An arginine on a strand of the bacterial AtuA-like ferredoxin-fold domain-containing protein marks this site, placing a positive charge beside a largely nonpolar stretch of sheet. The binder is an 86-residue minibinder. Every structure and outcome here comes from prediction, and none has been measured.

Target sequence: MKKVQLKELAYARSGDKGDVCNVGIMAKTKNVYNFLEKAITPEKVKAHFKGMVKGDVDIYPLPNIDCMNLALRRSLGGGATCTLRFDQTGKSMGPVLLGMELEADEALIEEAQQAEKEVIQKYRVS

Starting binder: SYALLVRQFAFDAAHDIMEYVELSDVEFDVDGRDWRLIFSGENLRDFADEVIEAVEELFEEYEEFFRNGDLFVFMEGNRLIVEFRQ

Structure prediction before any mutation:
Amino acid sequence: MKKVQLKELAYARSGDKGDVCNVGIMAKTKNVYNFLEKAITPEKVKAHFKGMVKGDVDIYPLPNIDCMNLALRRSLGGGATCTLRFDQTGKSMGPVLLGMELEADEALIEEAQQAEKEVIQKYRVS
Amino acid sequence: SYALLVRQFAFDAAHDIMEYVELSDVEFDVDGRDWRLIFSGENLRDFADEVIEAVEELFEEYEEFFRNGDLFVFMEGNRLIVEFRQ
């Protein structure tokens, strides 16, 4: 088991709808998806954001495409975006989430690294 | 691989759709160079025009990778069906 940041295992996109910040996660492989489905919990995500997420965290799996959507709900102080340093629409929440630490088998990390060479990263922002 | 490219498109599409409405499922099928995605959500048809347009606009960014075929985007109830056929 080795400590790794989520960015080593997945890609993320973020945006919002009203006062909910949505962060999409695409696992680099199916095996990574199966690991992340167990390792990523609402509690862990909320703790990682250190109070920036005032409401619930809901996780919506899309297993057929190895993805999940995290809804980061704001429950206090109105419907302002999940504002970070320069992001009024919650677009920084994806990069922040990718910094979350997980413990994963070294074999899984190596699998993700090999898949990285074949992923078309130029399409993460459309 | 081609399937990975289609999965990347599906991820981008799902994210763009979810700016309007939550999804409960995405079905993914690749057969040769043809593929089909089915996006399902309880209120999806209430945003039909928006989500169809979002998918069609996204596809323009992928056209160089999906050649010699046609994209078909249509609603069946609360299911958005996206097909590429050569």

The binder's first helix lies across the sheet. Its D12 and D16 form salt bridges with that arginine, target R13, while its F11 rests against target R13, G24, I25, M26 and C67. Binder R7, A10, V26 and F28 gather around target I65. Each variant is made from, and compared with, the incumbent, the best design so far.

A14W+L58Q scores below the starting design. Binder A14 only grazes target L62, whereas tryptophan spreads over target G24, L62, C67, M68 and N69. Binder position 58 makes no lasting target contact in either form. The ring may crowd the interface, or glutamine may unsettle the binder's fold.

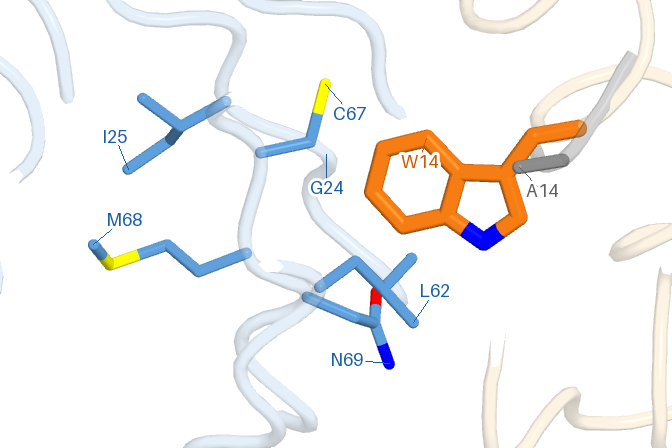
A14W near target G24, L62, C67 and N69, with the old side chain gray, the new one orange and target residues blue. Only one of the repeated predictions is pictured each time, with dashes for its possible hydrogen bonds; only those that persist from model to model count as bonds in the text.

H15F+M18Y is a predicted gain and becomes the incumbent. Phenylalanine gives up histidine's hydrogen bond to the target R13 backbone, but extends the packing from target R13 and S14 to N22, V23 and G24. Tyrosine keeps methionine's contact with target N69 and adds Y60. Broader coverage of the sheet plausibly helps, though neither swap can be credited alone.

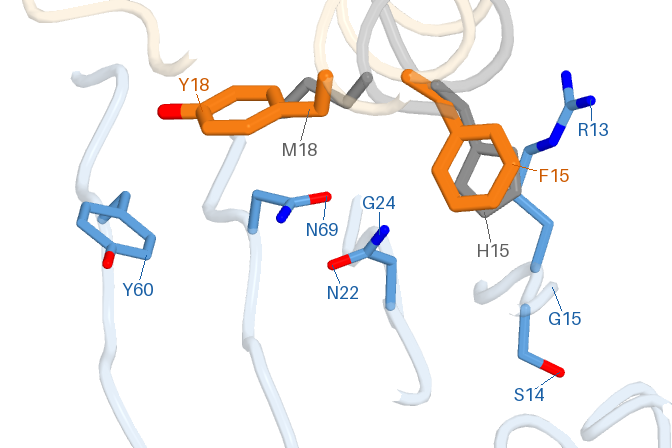
H15F+M18Y with target R13, N22, G24, Y60 and N69.

F15D+D16E is expected to hurt badly. Both new acids form salt bridges with target R13, and aspartate hydrogen-bonds to the target G24 backbone, but the ring's wider packing disappears. Extra charge pairing seems a poor substitute for covering this surface.

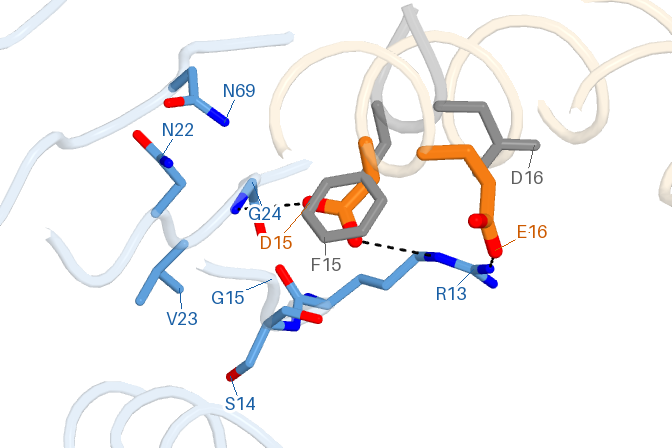
F15D+D16E with target R13, S14, N22 and G24.

R7F+Q8M scores far below the incumbent. Binder R7 hydrogen-bonds to the backbone of target A27 and I65 and pairs with D66; phenylalanine merely leans on I65 and D66. Binder position 8 trades target Y123 for M26, and the binder shifts, perhaps because its polar anchor is gone.

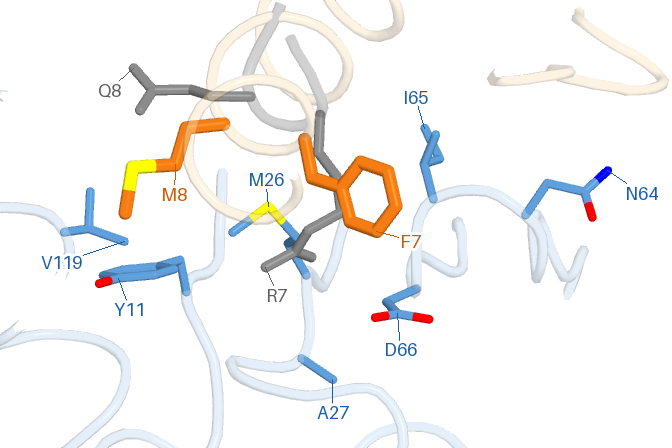
R7F+Q8M with target M26, A27, I65 and D66.

Y18H+E22P is expected to help, and both swaps are carried forward. Histidine retains the contacts with target Y60 and N69 and adds N22. Proline still lies against target Y60, without glutamate's hydrogen bond. The backbone of binder A14 gains a hydrogen bond to target N69, suggesting that the pair lets the helix sit more snugly.

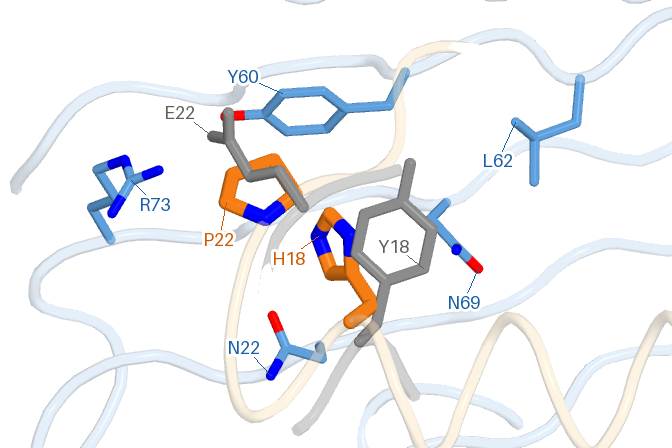
Y18H+E22P with target N22, Y60 and N69.

R7Y+E19Q brings a predicted loss. Tyrosine touches target I65 but lacks arginine's contact with M26 and its bonds to the target backbone. At binder position 19, a backbone hydrogen bond to target K17 gives way to a bond with N22. New bonds from binder H18 to target N22 and L70 apparently do not compensate.

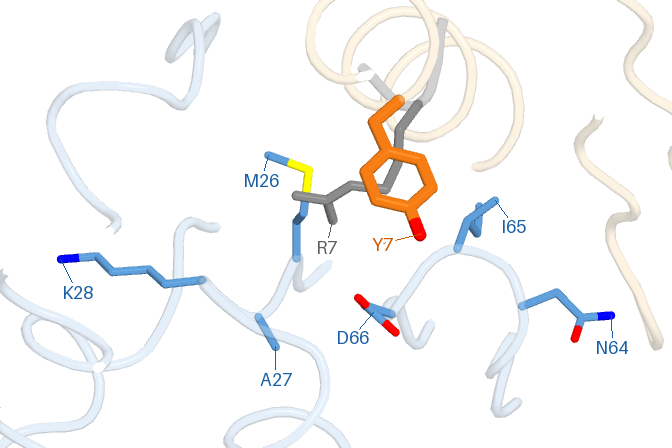
R7Y with target M26, A27 and I65.

For A10L+F11L, the predicted loss is large. The variant cannot be placed on the target with confidence, so its contacts are unknown. Leucine may fill the seat of binder F11 poorly, or be too bulky where binder A10 meets target I65.

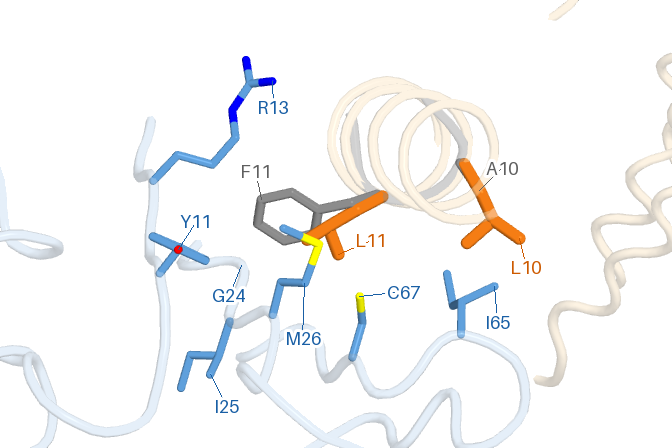
A10L+F11L laid onto the earlier design's pose, with target R13, M26, I65 and C67.

F11A+L23K also scores far below the incumbent. Alanine only brushes target M26, I65 and C67, vacating the ring's seat, and binder A10, A14 and F15 lose contacts too. Lysine settles against target Y60, and the binder's N-terminus reaches target E116. The missing ring is the likelier cause.

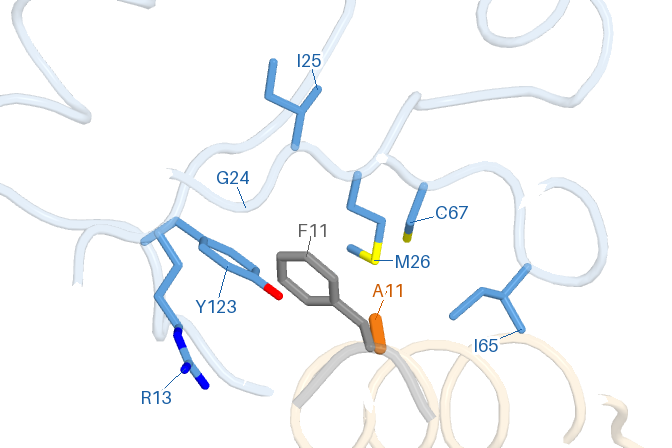
F11A with target R13, G24, M26 and C67.

L5Y+A10Y is expected to hurt. Binder position 5 has no stable target contact before or after. Tyrosine at 10 meets target I65 as alanine does, but binder R7 stops packing there, which suggests competition for space.

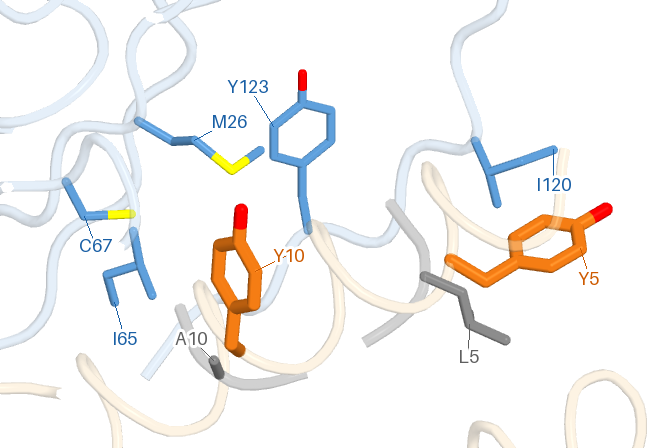
L5Y+A10Y with target M26, I65 and Y123.

D25Q+V26Y gives a large predicted loss. Glutamine drops aspartate's hydrogen bond to target N64. Tyrosine preserves valine's backbone bond to target N64 and its contact with I65, but loses L62. The bond from binder A14 to target N69 also goes, so the larger ring may fit this edge poorly.

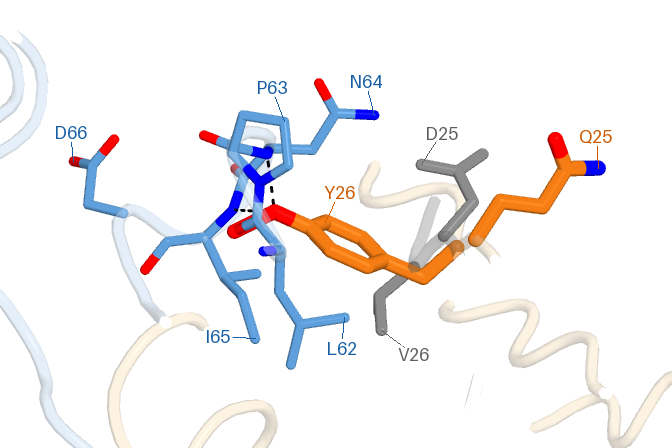
D25Q+V26Y with target L62, N64 and I65.

H18F+E19G scores about level with the incumbent, which stays. Phenylalanine keeps histidine's partners and adds target L70 and A71, while glycine loses the backbone bond to target K17. The effects may cancel, or both may be small.

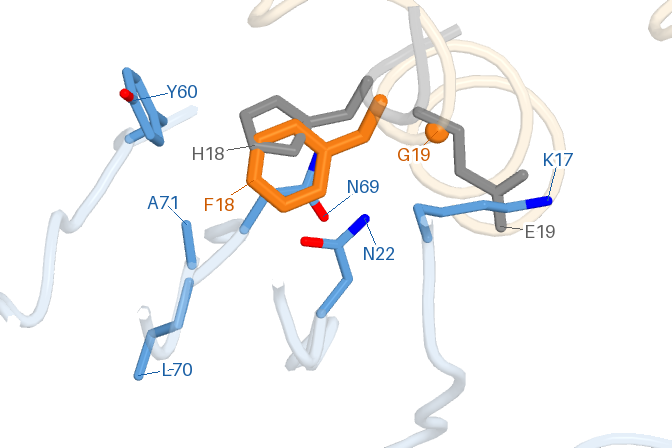
H18F+E19G with target K17, N22, Y60, L70 and A71.

L5D+R7F is expected to hurt severely. Aspartate, like the leucine it replaces, finds no steady partner. Phenylalanine retains only target M26 from arginine's contacts, the binder moves, and its backbone bonds to target N69 and K17 vanish. Both variants carrying R7F shift, supporting an anchoring role for the arginine.

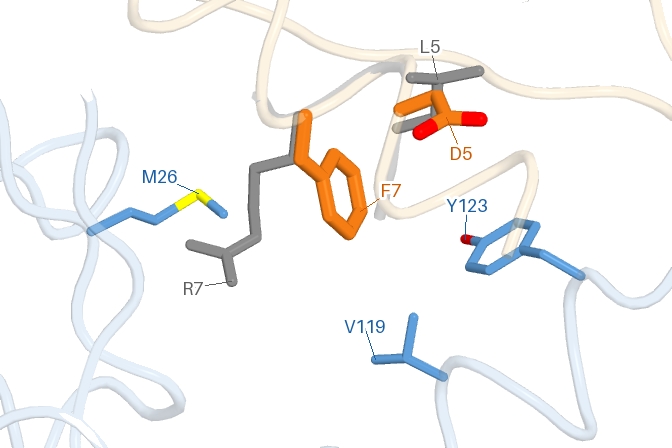
L5D+R7F, with the old binder laid onto the new pose, near target M26, V119 and Y123.

F11Y+A14E scores below the incumbent. Tyrosine keeps phenylalanine's packing and adds hydrogen bonds to the backbone of target R13 and G24. Glutamate touches target L62 and bonds to N69 in place of alanine's backbone bond. However, binder F15 loses target N22 and V23, and binder D16 loses its salt bridge. The new polar groups seem to be accommodated at their neighbors' expense.

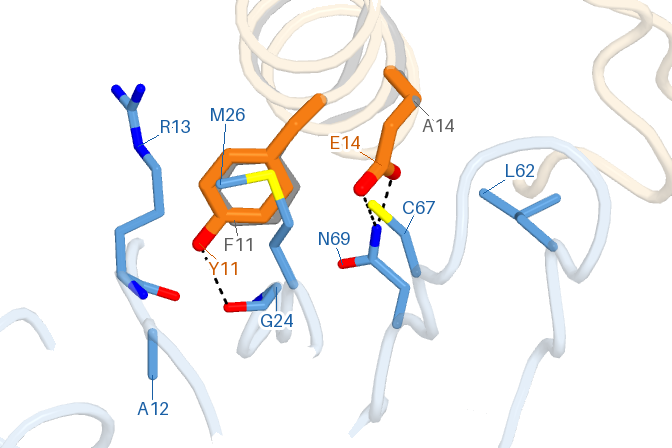
F11Y+A14E with target R13, G24, L62 and N69.

L4Q+D25E leaves the prediction essentially unchanged and is not kept. Binder position 4 exchanges a glancing contact with target K122 for one with K28. Glutamate loses aspartate's hydrogen bond to target N64, so that bond appears dispensable.

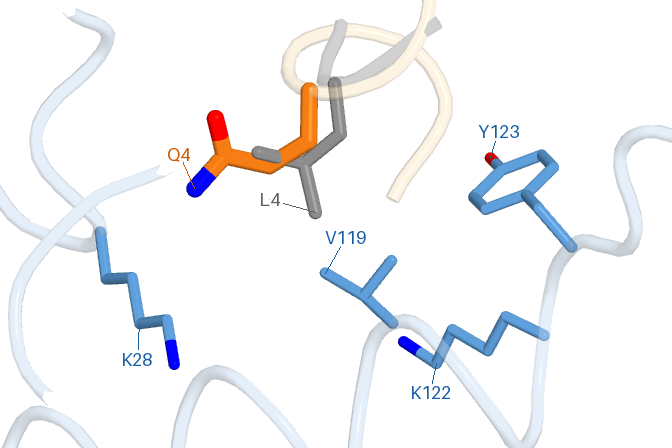
L4Q with target K28, K122 and Y123.

R7I+H18L is a predicted loss. Leucine meets the same target residues as histidine: N22, Y60 and N69. Isoleucine keeps target I65 but loses M26, and its side chain cannot donate hydrogen bonds, which again points toward binder position 7.

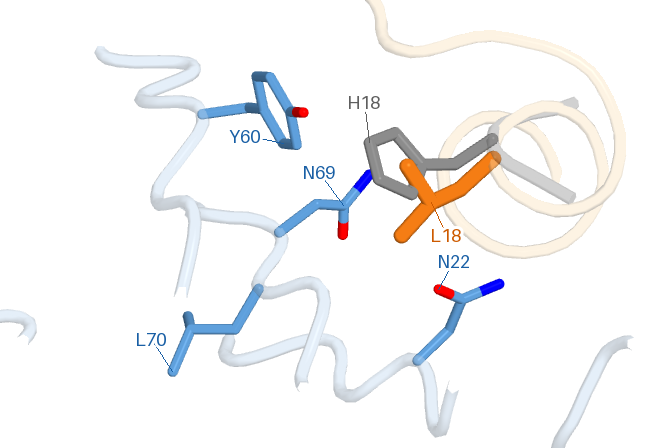
H18L with target N22, Y60 and N69.

H18Y+D25N scores below the incumbent. Tyrosine loses histidine's contact with target N22, asparagine only skims target L62 and N64, and binder A14 no longer bonds to target N69. Since the variant with D25E tolerates losing the N64 bond, tyrosine is the stronger suspect.

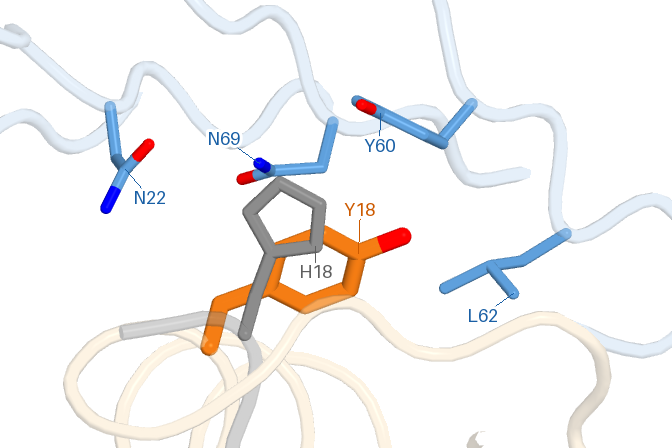
H18Y with target N22, Y60 and N69.

L4A+S24T makes no appreciable predicted difference, and the incumbent stands. Binder position 4 grazes target E118 instead of K122, and threonine, like serine, hardly reaches target P61 and L62. Both positions appear peripheral.

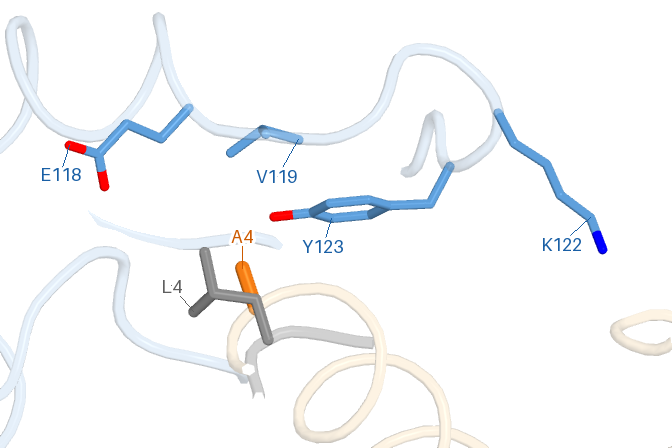
L4A with target E118, K122 and Y123.

The best design overall carries H15F+M18H+E22P. It scores far above the start, and its interface is predicted with confidence.

Final binder: SYALLVRQFAFDAAFDIHEYVPLSDVEFDVDGRDWRLIFSGENLRDFADEVIEAVEELFEEYEEFFRNGDLFVFMEGNRLIVEFRQ

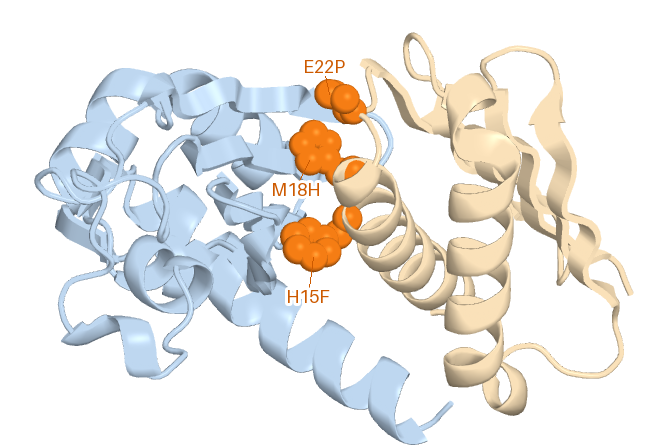
The final complex, with the target pale blue, the binder pale orange and the side chains changed by H15F+M18H+E22P as orange spheres.

The predictions favor a binder helix that lays phenylalanines at 11 and 15 over the sheet around target R13 and G24, with aspartates at 12 and 16 pairing with that arginine. They also favor binder R7, which reaches the backbone of target A27 and I65. Histidine at binder 18 with proline at 22 suits the patch around target N22, Y60 and N69, although phenylalanine at 18 is tolerated alongside E19G. Near target L62 and I65, compact binder residues are preferred: alanines at 10 and 14 and valine at 26. Binder positions 4, 24 and 25 appear more permissive.

Because the swaps come in pairs, these assignments are inferences. On that basis, avoid replacing binder R7 with aromatic or aliphatic residues, shrinking or adding polarity to the central phenylalanines, and enlarging the compact positions, even where doing so adds contacts.